# Nanobody variants against a cis-CaaD-like tautomerase

The target is a tautomerase cis-CaaD-like domain-containing protein from leotiomyceta.

Target sequence: MPLWLIFHPDGTFEDDASKAAFSADITKYYTRIGLPAFYVVVNFIKMSENTVWVGGEKPKKPFIRITIDHIAVNLPNDDKIYRKAADGLDAVMKPHIDDKGYRSEFHVNETERRLWKIDGLHAPPFGSEEEKTWARDNRASPWEKSSL

Starting nanobody, numbered sequentially: EVQLVESGGGLVQPGGSLTLSCAASGFTSDLRLMAWYRQAPGKKRELVAGIVEDYLTRYMDSVKGRFTISRDNAKNSVYLQMNSLRAEDTAVYYCATADRTDEELPRGYADFNLWGQGTLVTVSS

Predicted starting complex, target first:
Amino acid sequence: MPLWLIFHPDGTFEDDASKAAFSADITKYYTRIGLPAFYVVVNFIKMSENTVWVGGEKPKKPFIRITIDHIAVNLPNDDKIYRKAADGLDAVMKPHIDDKGYRSEFHVNETERRLWKIDGLHAPPFGSEEEKTWARDNRASPWEKSSL
Amino acid sequence: EVQLVESGGGLVQPGGSLTLSCAASGFTSDLRLMAWYRQAPGKKRELVAGIVEDYLTRYMDSVKGRFTISRDNAKNSVYLQMNSLRAEDTAVYYCATADRTDEELPRGYADFNLWGQGTLVTVSS
């Protein structure tokens, strides 16, 4: 799954509309390559006052810190591809962060697919009929090798 | 009008490399999901790799680390770099896409209806 942990200060992402808009744009980024929409998980984590420090100082503008974990999407180990991928993620964030006058930092972790389950099930292989079913239904369902 | 033409297939020894090319004509969008499929004799066609834009990619497990899908939008072309080839990679390789203009939730690879003629890759000593 893509997992986005969005650490944000008080006064940012306070309403459901702003969270929904950002989450929708994040989800679209991944469904373009055929991922089921429900693979995309976004957590908005509100930071208490005085808990965000950058370079040993409190930020002068709201500072958003994002950690992204990729399992179902892994990129070839290539400098140009990584740069383009980071730019693409930056473009998803821009209307919700830069255009709001916020500062940000993010990074991506790529993690082991075999250590991943949804609703007690292993995810189906890329391009399988079972993956197409999960994408169509937007939920996990049993398949031959999904358990145990 | 819309055509996909594969090239670059051939005979190669195990451990060798080939680059497949797919020239697309009649459309020019890098937002379009493009893919390589392969079909070995007597087997079902299987999805090998997919790409959106020139960087967002997915691969079948057996080719990860050996194959790289890429796209050059200026040339309207998609490539498959195949390294460390094995006998089980022997197949006819097809590039494919969907004629996709709808704005609804994409069904991804299930809507693929535009196919090239295929190019044969034989891995044999």
């Amino acid at each position: 799954m893509p997992l986005w942990l969005i650490f944000h200060p008080d006064g940012t992402f306070e309403d459901d509309a702003s969270k929904a808009a950002f989450s929708a744009d994040i989800t679209k980024y991944y469904t373009r390559i055929g991922l089921p929409a429900f693979y995309v998980v976004v957590n908005f984590i509100k930071m208490s006052e005085n808990t965000v420090w950058v370079g040993g100082e409190k930020p002068k503008k709201p500072f958003i810190r994002i950690t992204i974990d990729h399992i179902a999407v892994n990129l070839p180990n290539d400098d140009k591809i990584y740069r383009k991928a980071a730019d693409g993620l930056d473009a998803v964030m821009k209307p919700h962060i830069d255009d709001k006058g916020y500062r940000s930092e993010f990074h991506v972790n790529e993690t082991e697919r075999r250590l991943w389950k949804i609703d007690g099930l292993h995810a189906p292989p890329f391009g399988s009929e079972e993956e197409k079913t999960w994408a169509r239904d937007n939920r996990a369902s049993p398949w031959e090798k999904s358990s145990l | 009008e819309v055509q996909l033409v594969e090239s670059g297939g051939g005979l190669v020894q195990p451990g060798g490399s080939l680059t497949l090319s797919c020239a697309a004509s009649g459309f020019t969008s890098d937002l379009r999901l493009m893919a390589w499929y392969r079909q070995a004799p007597g087997k079902k066609r299987e999805l090998v790799a997919g790409i959106v834009e020139d960087y967002l990619t997915r691969y079948m497990d057996s080719v990860k680390g050996r194959f790289t899908i890429s796209r050059d939008n200026a040339k309207n072309s998609v490539y498959l770099q195949m390294n460390s080839l094995r006998a089980e990679d022997t197949a006819v390789y097809y590039c494919a896409t969907a004629d996709r203009t709808d704005e609804e939730l994409p069904r991804g690879y299930a809507d693929f209806n535009l196919w090239g003629q295929g190019t044969l890759v034989t891995v044999s000593s």

Every structure and outcome here reflects a prediction of the interface rather than a laboratory measurement.

## CDR2 and surrounding loops

Problem 1. How does D54→E in the binder's CDR2 compare with the start?

Solution. It performs about the same in silico, so the start remains the running best. Glutamate loses aspartate's close packing against target K84 but keeps the salt bridge, suggesting that either acid serves.

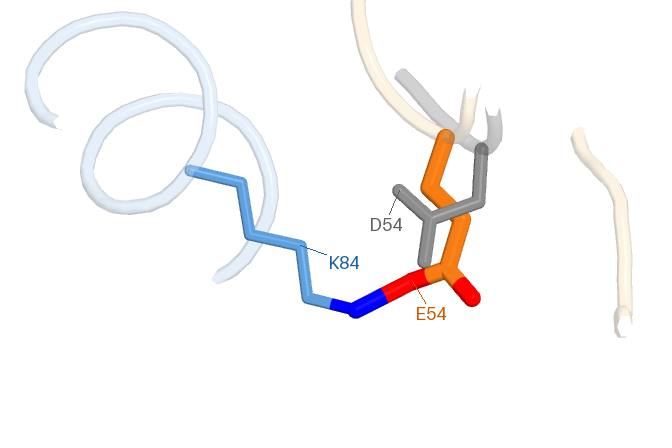
D54→E beside target K84, with the old side chain gray, the new one orange and target residues blue. In every panel, a dashed line is a polar contact in that particular model; a bond that most other predictions lack is treated as absent in the text.

Problem 2. What does L33→I do in CDR1?

Solution. It underperforms badly and is dropped. Leucine rests against target I33, whereas the variant cannot be placed reliably. Since both side chains are equally large and hydrophobic, shape probably matters.

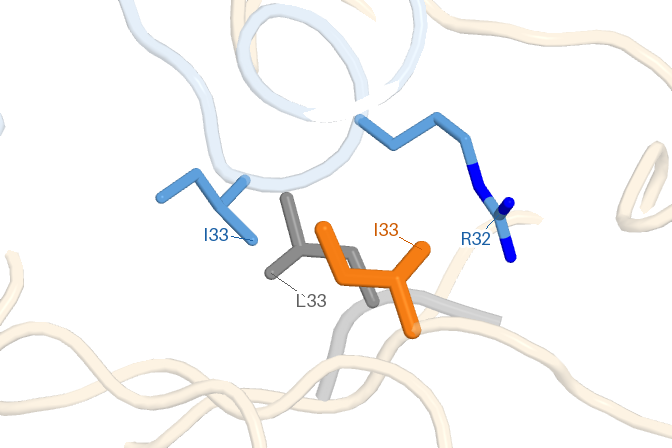
Binder L33→I near target R32 and I33.

Problem 3. How does Y59→F + Y109→F, spanning CDR2 and CDR3, fare?

Solution. The pair falls far below the running best. Binder Y59 grazes target P76 and F126, and binder Y109 leans on that same phenylalanine. Removing both hydroxyls leaves no dependable pose, which these contacts do not explain.

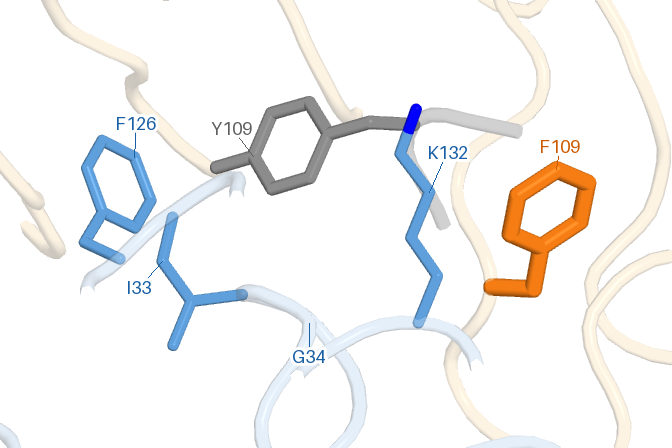
Y109→F, overlaid on the earlier pose, near target I33, F126 and K132.

Problem 4. What follows from R58→V in CDR2?

Solution. This step underperforms by a wide margin. Arginine lies against target I33, L35 and F126, hydrogen-bonds to the A72 backbone and forms a salt bridge with E131. Valine presumably cannot span that site, and no trustworthy complex emerges.

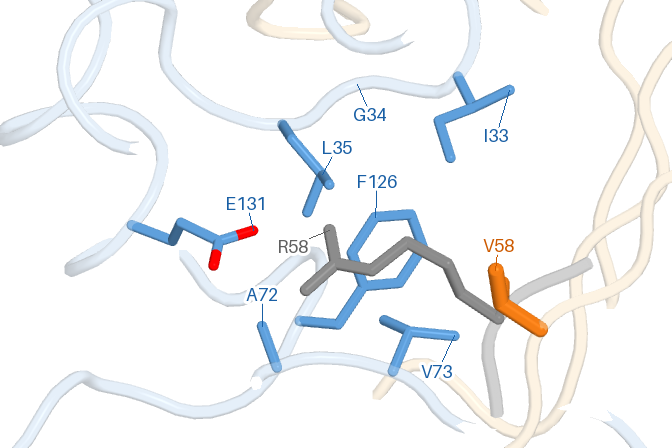
R58→V among target I33, L35, A72, F126 and E131.

Problem 5. Where does L56→F + Y109→V, in CDR2 and CDR3, land?

Solution. Far behind the running best. The original residues meet target I33 and F126, respectively. With one enlarged and the other shrunk, the pose is uncertain, and this step cannot separate their effects.

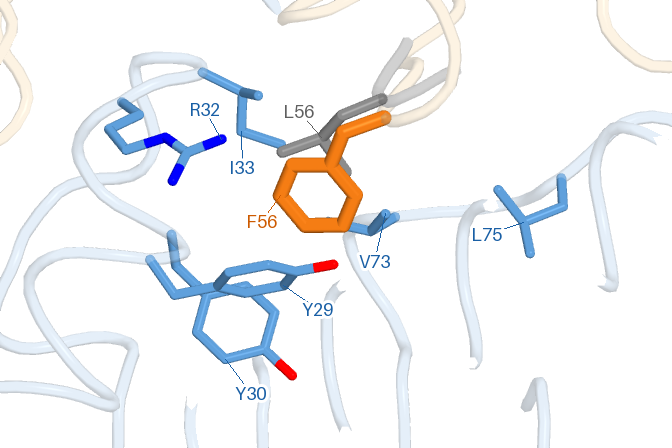
L56→F near target Y29, I33, V73 and L75.

Problem 6. What happens with E53→Y + Y55→P in CDR2?

Solution. It underperforms severely, with no reliable placement. The mutations remove the acid paired with target R32 and the tyrosine that hydrogen-bonds to target Y29 while covering K84 and A85. Proline may also distort the loop.

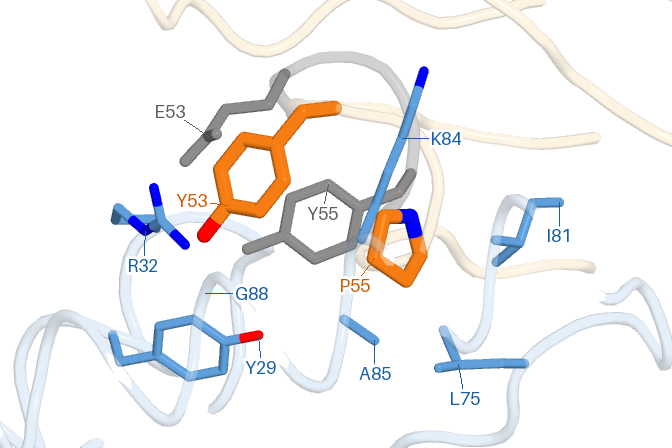
E53→Y + Y55→P, overlaid on the earlier pose, near target Y29, R32 and K84.

Problem 7. How does CDR2 respond to D54→M + L56→W?

Solution. The variant underperforms in silico. Methionine forfeits the salt bridge to target K84, while tryptophan reaches beyond target I33 to Y29, H70, V73 and L75. The binder shifts and its L33 leaves target I33, so broader local contact may come at a cost elsewhere.

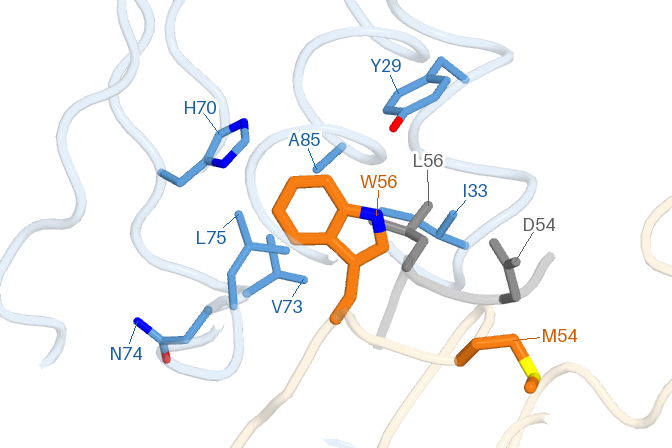
D54→M + L56→W near target Y29, I33, H70, V73 and L75.

Problem 8. What is the effect of Y55→W in CDR2?

Solution. It trails the running best. Tryptophan still covers target K84 and A85 but lacks the hydrogen bond to Y29. The pose moves, perhaps to fit the larger ring, separating binder V52 and E53 from target R32.

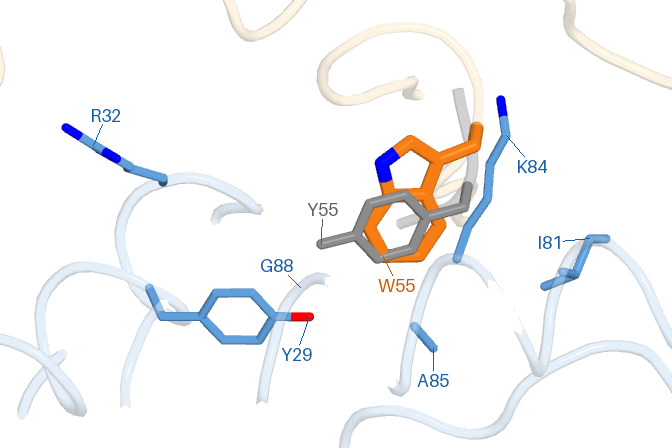
Y55→W beside target Y29, K84 and A85.

Problem 9. How does L33→M + V52→G, in CDR1 and CDR2, compare?

Solution. Together they underperform. Methionine touches target F126 as well as I33, but glycine gives up most of valine's contact with target R32 and I33. The binder repositions, losing its salt bridge to target K84. Either mutation could be responsible.

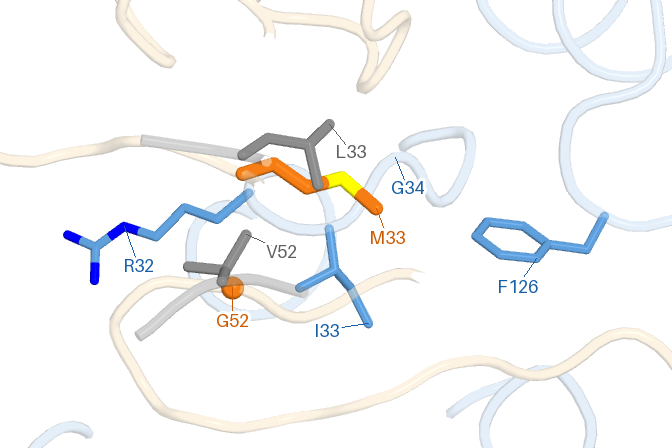
L33→M + V52→G near target R32, I33 and F126.

Problem 10. What does R58→M do in CDR2?

Solution. Methionine underperforms arginine. It makes nonpolar contact with target V73 and F126 in a shifted pose, without the bonds to A72 and E131. Taken with valine, this suggests the site wants both reach and a charged, hydrogen-bonding tip.

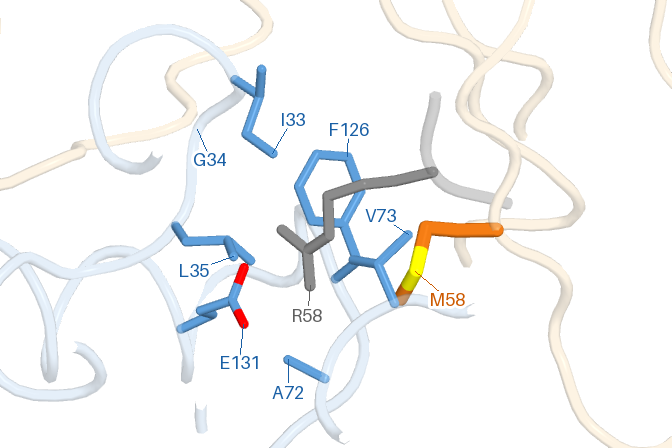
R58→M among target A72, V73, F126 and E131.

Problem 11. How does Y55→E in CDR2 fare?

Solution. It underperforms heavily, leaving the start as the running best. A flexible acid replaces the ring lying over target K84 and A85, and no credible pose results. Opposite charge near that lysine apparently cannot substitute for tyrosine's fit.

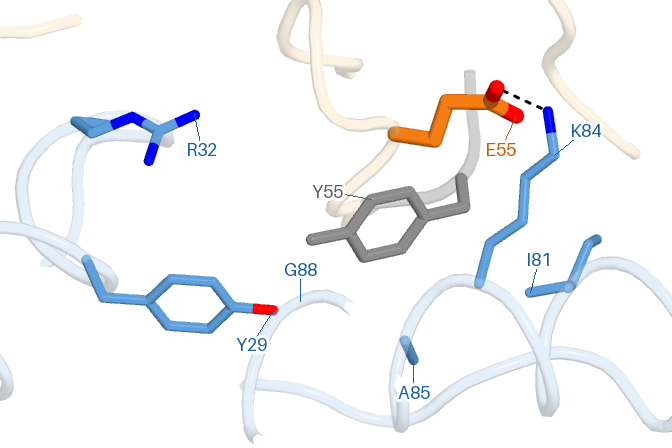
Y55→E beside target Y29, K84 and A85.

## CDR3 and the interface rim

Problem 12. What comes of L31→G + D102→E, in CDR1 and CDR3?

Solution. The pair outperforms the start in silico and becomes the running best. Leucine only brushes target R32, and neither new residue holds a steady contact. Elsewhere, the backbones of binder T57 and Y59 gain hydrogen bonds to target N74, while binder Y55 meets target G88 but loses its bond to Y29. The benefit seems indirect and cannot be assigned to either mutation.

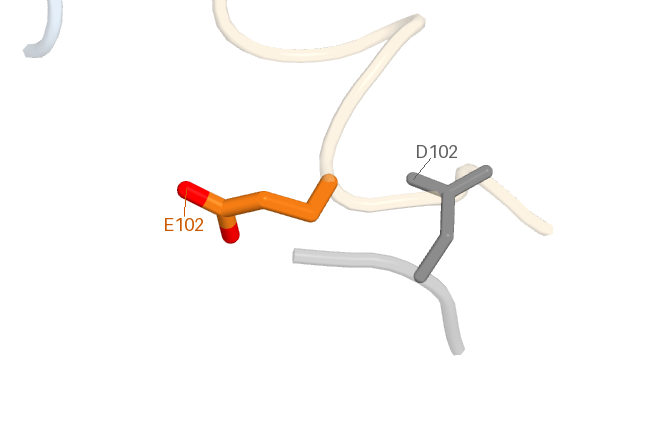
D102→E, with the old binder overlaid on the new pose and no target residue close enough to draw.

Problem 13. Where does V52→A + R107→I, in CDR2 and CDR3, stand?

Solution. It greatly underperforms the new running best. Alanine retains valine's contacts with target R32 and I33. Isoleucine merely skims target T31, losing arginine's hydrogen bonds to the target's A37 and R136 backbones and its contact with N138. That points toward R107→I, though the mutation is not isolated.

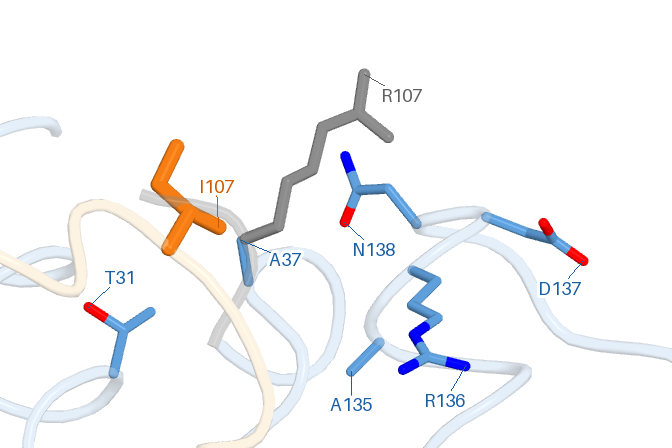
R107→I near target T31, A37, R136 and N138.

Problem 14. What is the effect of P106→K in CDR3?

Solution. Lysine outperforms proline and is carried forward. Both make only glancing contact with target T31 and A37. However, binder D111 gains salt bridges to target K132 and R136, while the backbone bonds to target N74 disappear. Removing proline's constraint may let CDR3 settle differently.

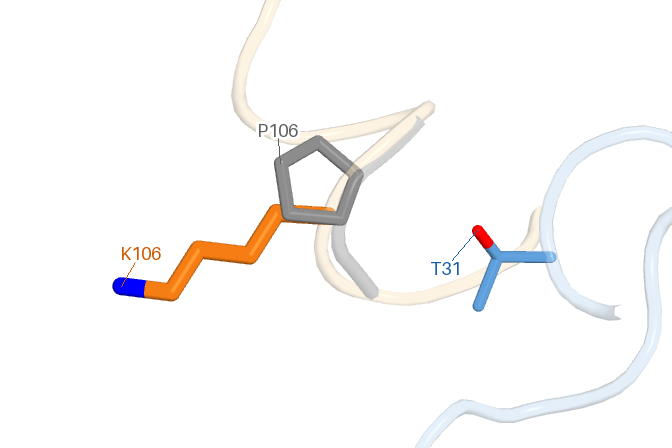
P106→K beside target T31.

Problem 15. How does A110→V in CDR3 compare?

Solution. This step outperforms the running best and is kept. Alanine lightly touches target K132, and valine also grazes G34. Binder D111 nestles against target K132 but loses its salt bridge to R136. The extra bulk may improve the fit, although these small changes explain little.

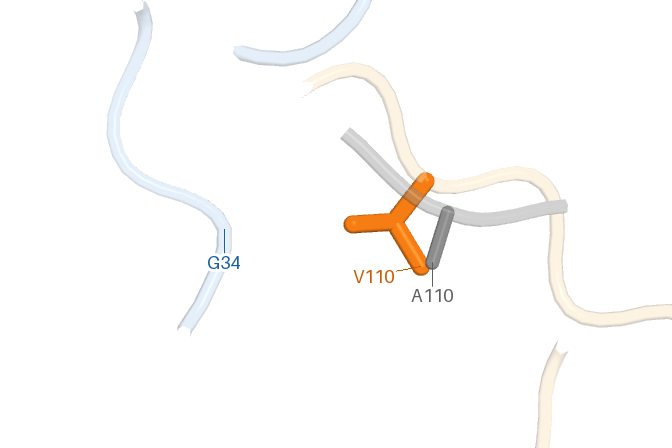
A110→V beside target G34.

Problem 16. What happens with K106→D + R107→N in CDR3?

Solution. The result is roughly level, and the pair is not adopted. Aspartate gains a salt bridge to target K28. Asparagine lets go of target R136 and N138 but, unlike isoleucine, preserves the backbone bond to A37. Gains and losses may cancel.

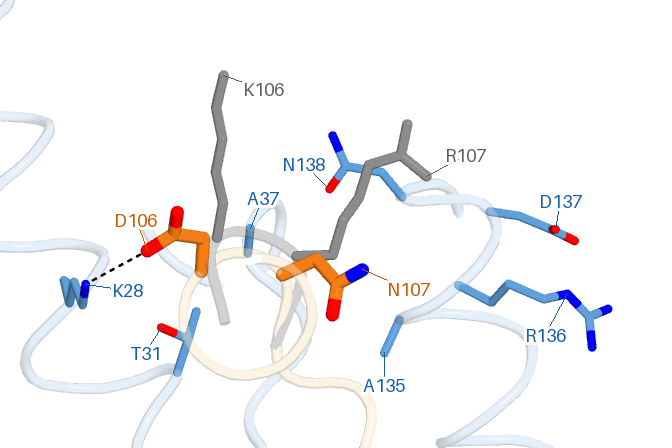
K106→D + R107→N near target K28, A37, R136 and N138.

## The patch around target I33

Problem 17. How does L33→V + L56→F, in CDR1 and CDR2, fare?

Solution. It underperforms sharply in silico. Valine loses leucine's contact with target I33 and scarcely reaches R32. Phenylalanine keeps target I33 but trades Y29 for V73 and L75. Binder R58 also parts from target I33 and L35, suggesting a loosened hydrophobic cluster.

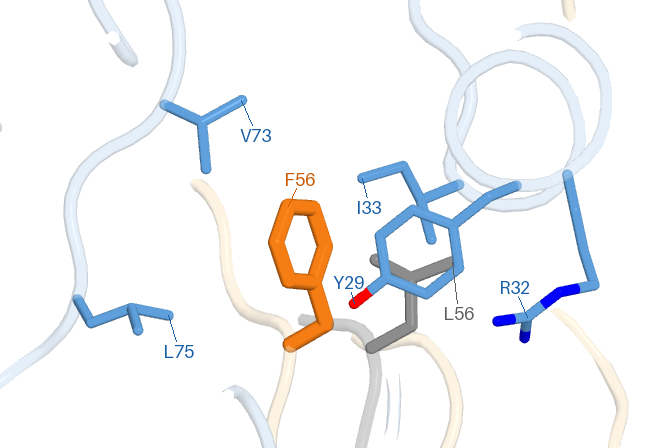
L56→F in the double variant, near target Y29, I33, V73 and L75.

Problem 18. What does L56→F in CDR2 do alone?

Solution. It roughly matches the running best, which stays unchanged. The ring keeps leucine's contacts with target Y29 and I33 and adds Y30 and V73, while binder R58 loses its bond to target A72. This tolerance implicates L33→V, alone or in combination, in the previous step's decline.

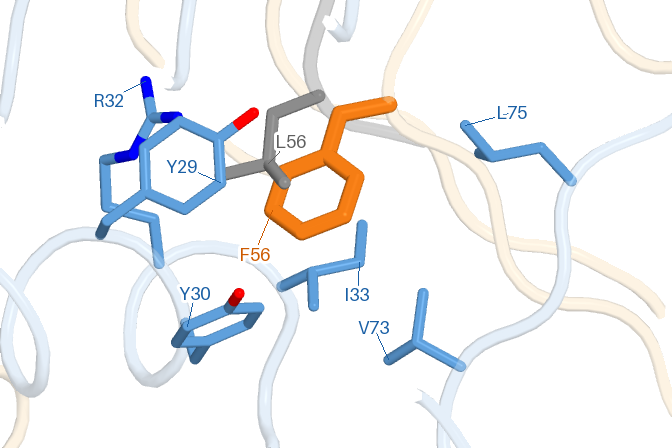
L56→F alone, among target Y29, Y30, I33 and V73.

## The whole interface

The overall best carries L31→G + D102→E + P106→K + A110→V. It far outperforms the start in silico, and its interface is confidently predicted.

Its sequence: EVQLVESGGGLVQPGGSLTLSCAASGFTSDGRLMAWYRQAPGKKRELVAGIVEDYLTRYMDSVKGRFTISRDNAKNSVYLQMNSLRAEDTAVYYCATADRTEEELKRGYVDFNLWGQGTLVTVSS

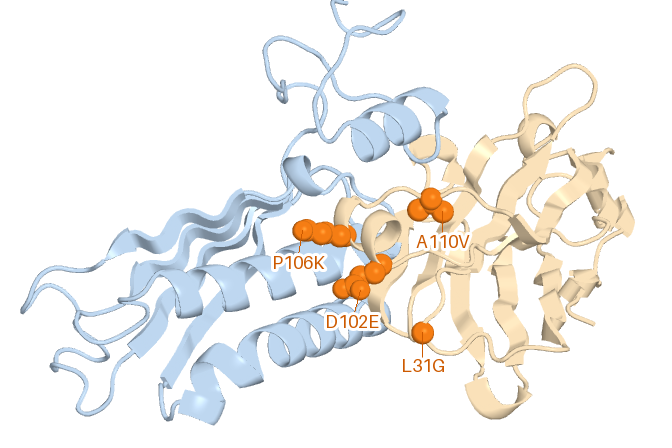
The final complex, with the target pale blue, the binder pale orange and side chains differing from the start as orange spheres.

The predictions favor a binder that surrounds target I33 with nonpolar surface: leucine at binder position 33, valine at 52, and leucine or phenylalanine at 56. Binder R58 joins this cluster while bonding to target A72 and E131, and framework L47 covers target F126 and G127. The favored CDR2 also keeps tyrosine at 55, with acids at 53 and 54 facing target R32 and K84.

In CDR3, the predictions favor lysine over proline at 106, valine at 110, a backbone bond from 107 to target A37, and an acid at 111 facing target K132. They argue against beta-branched residues at binder position 33, uncharged aliphatic replacements for R58, and exchanging Y55 for an acid or a larger ring.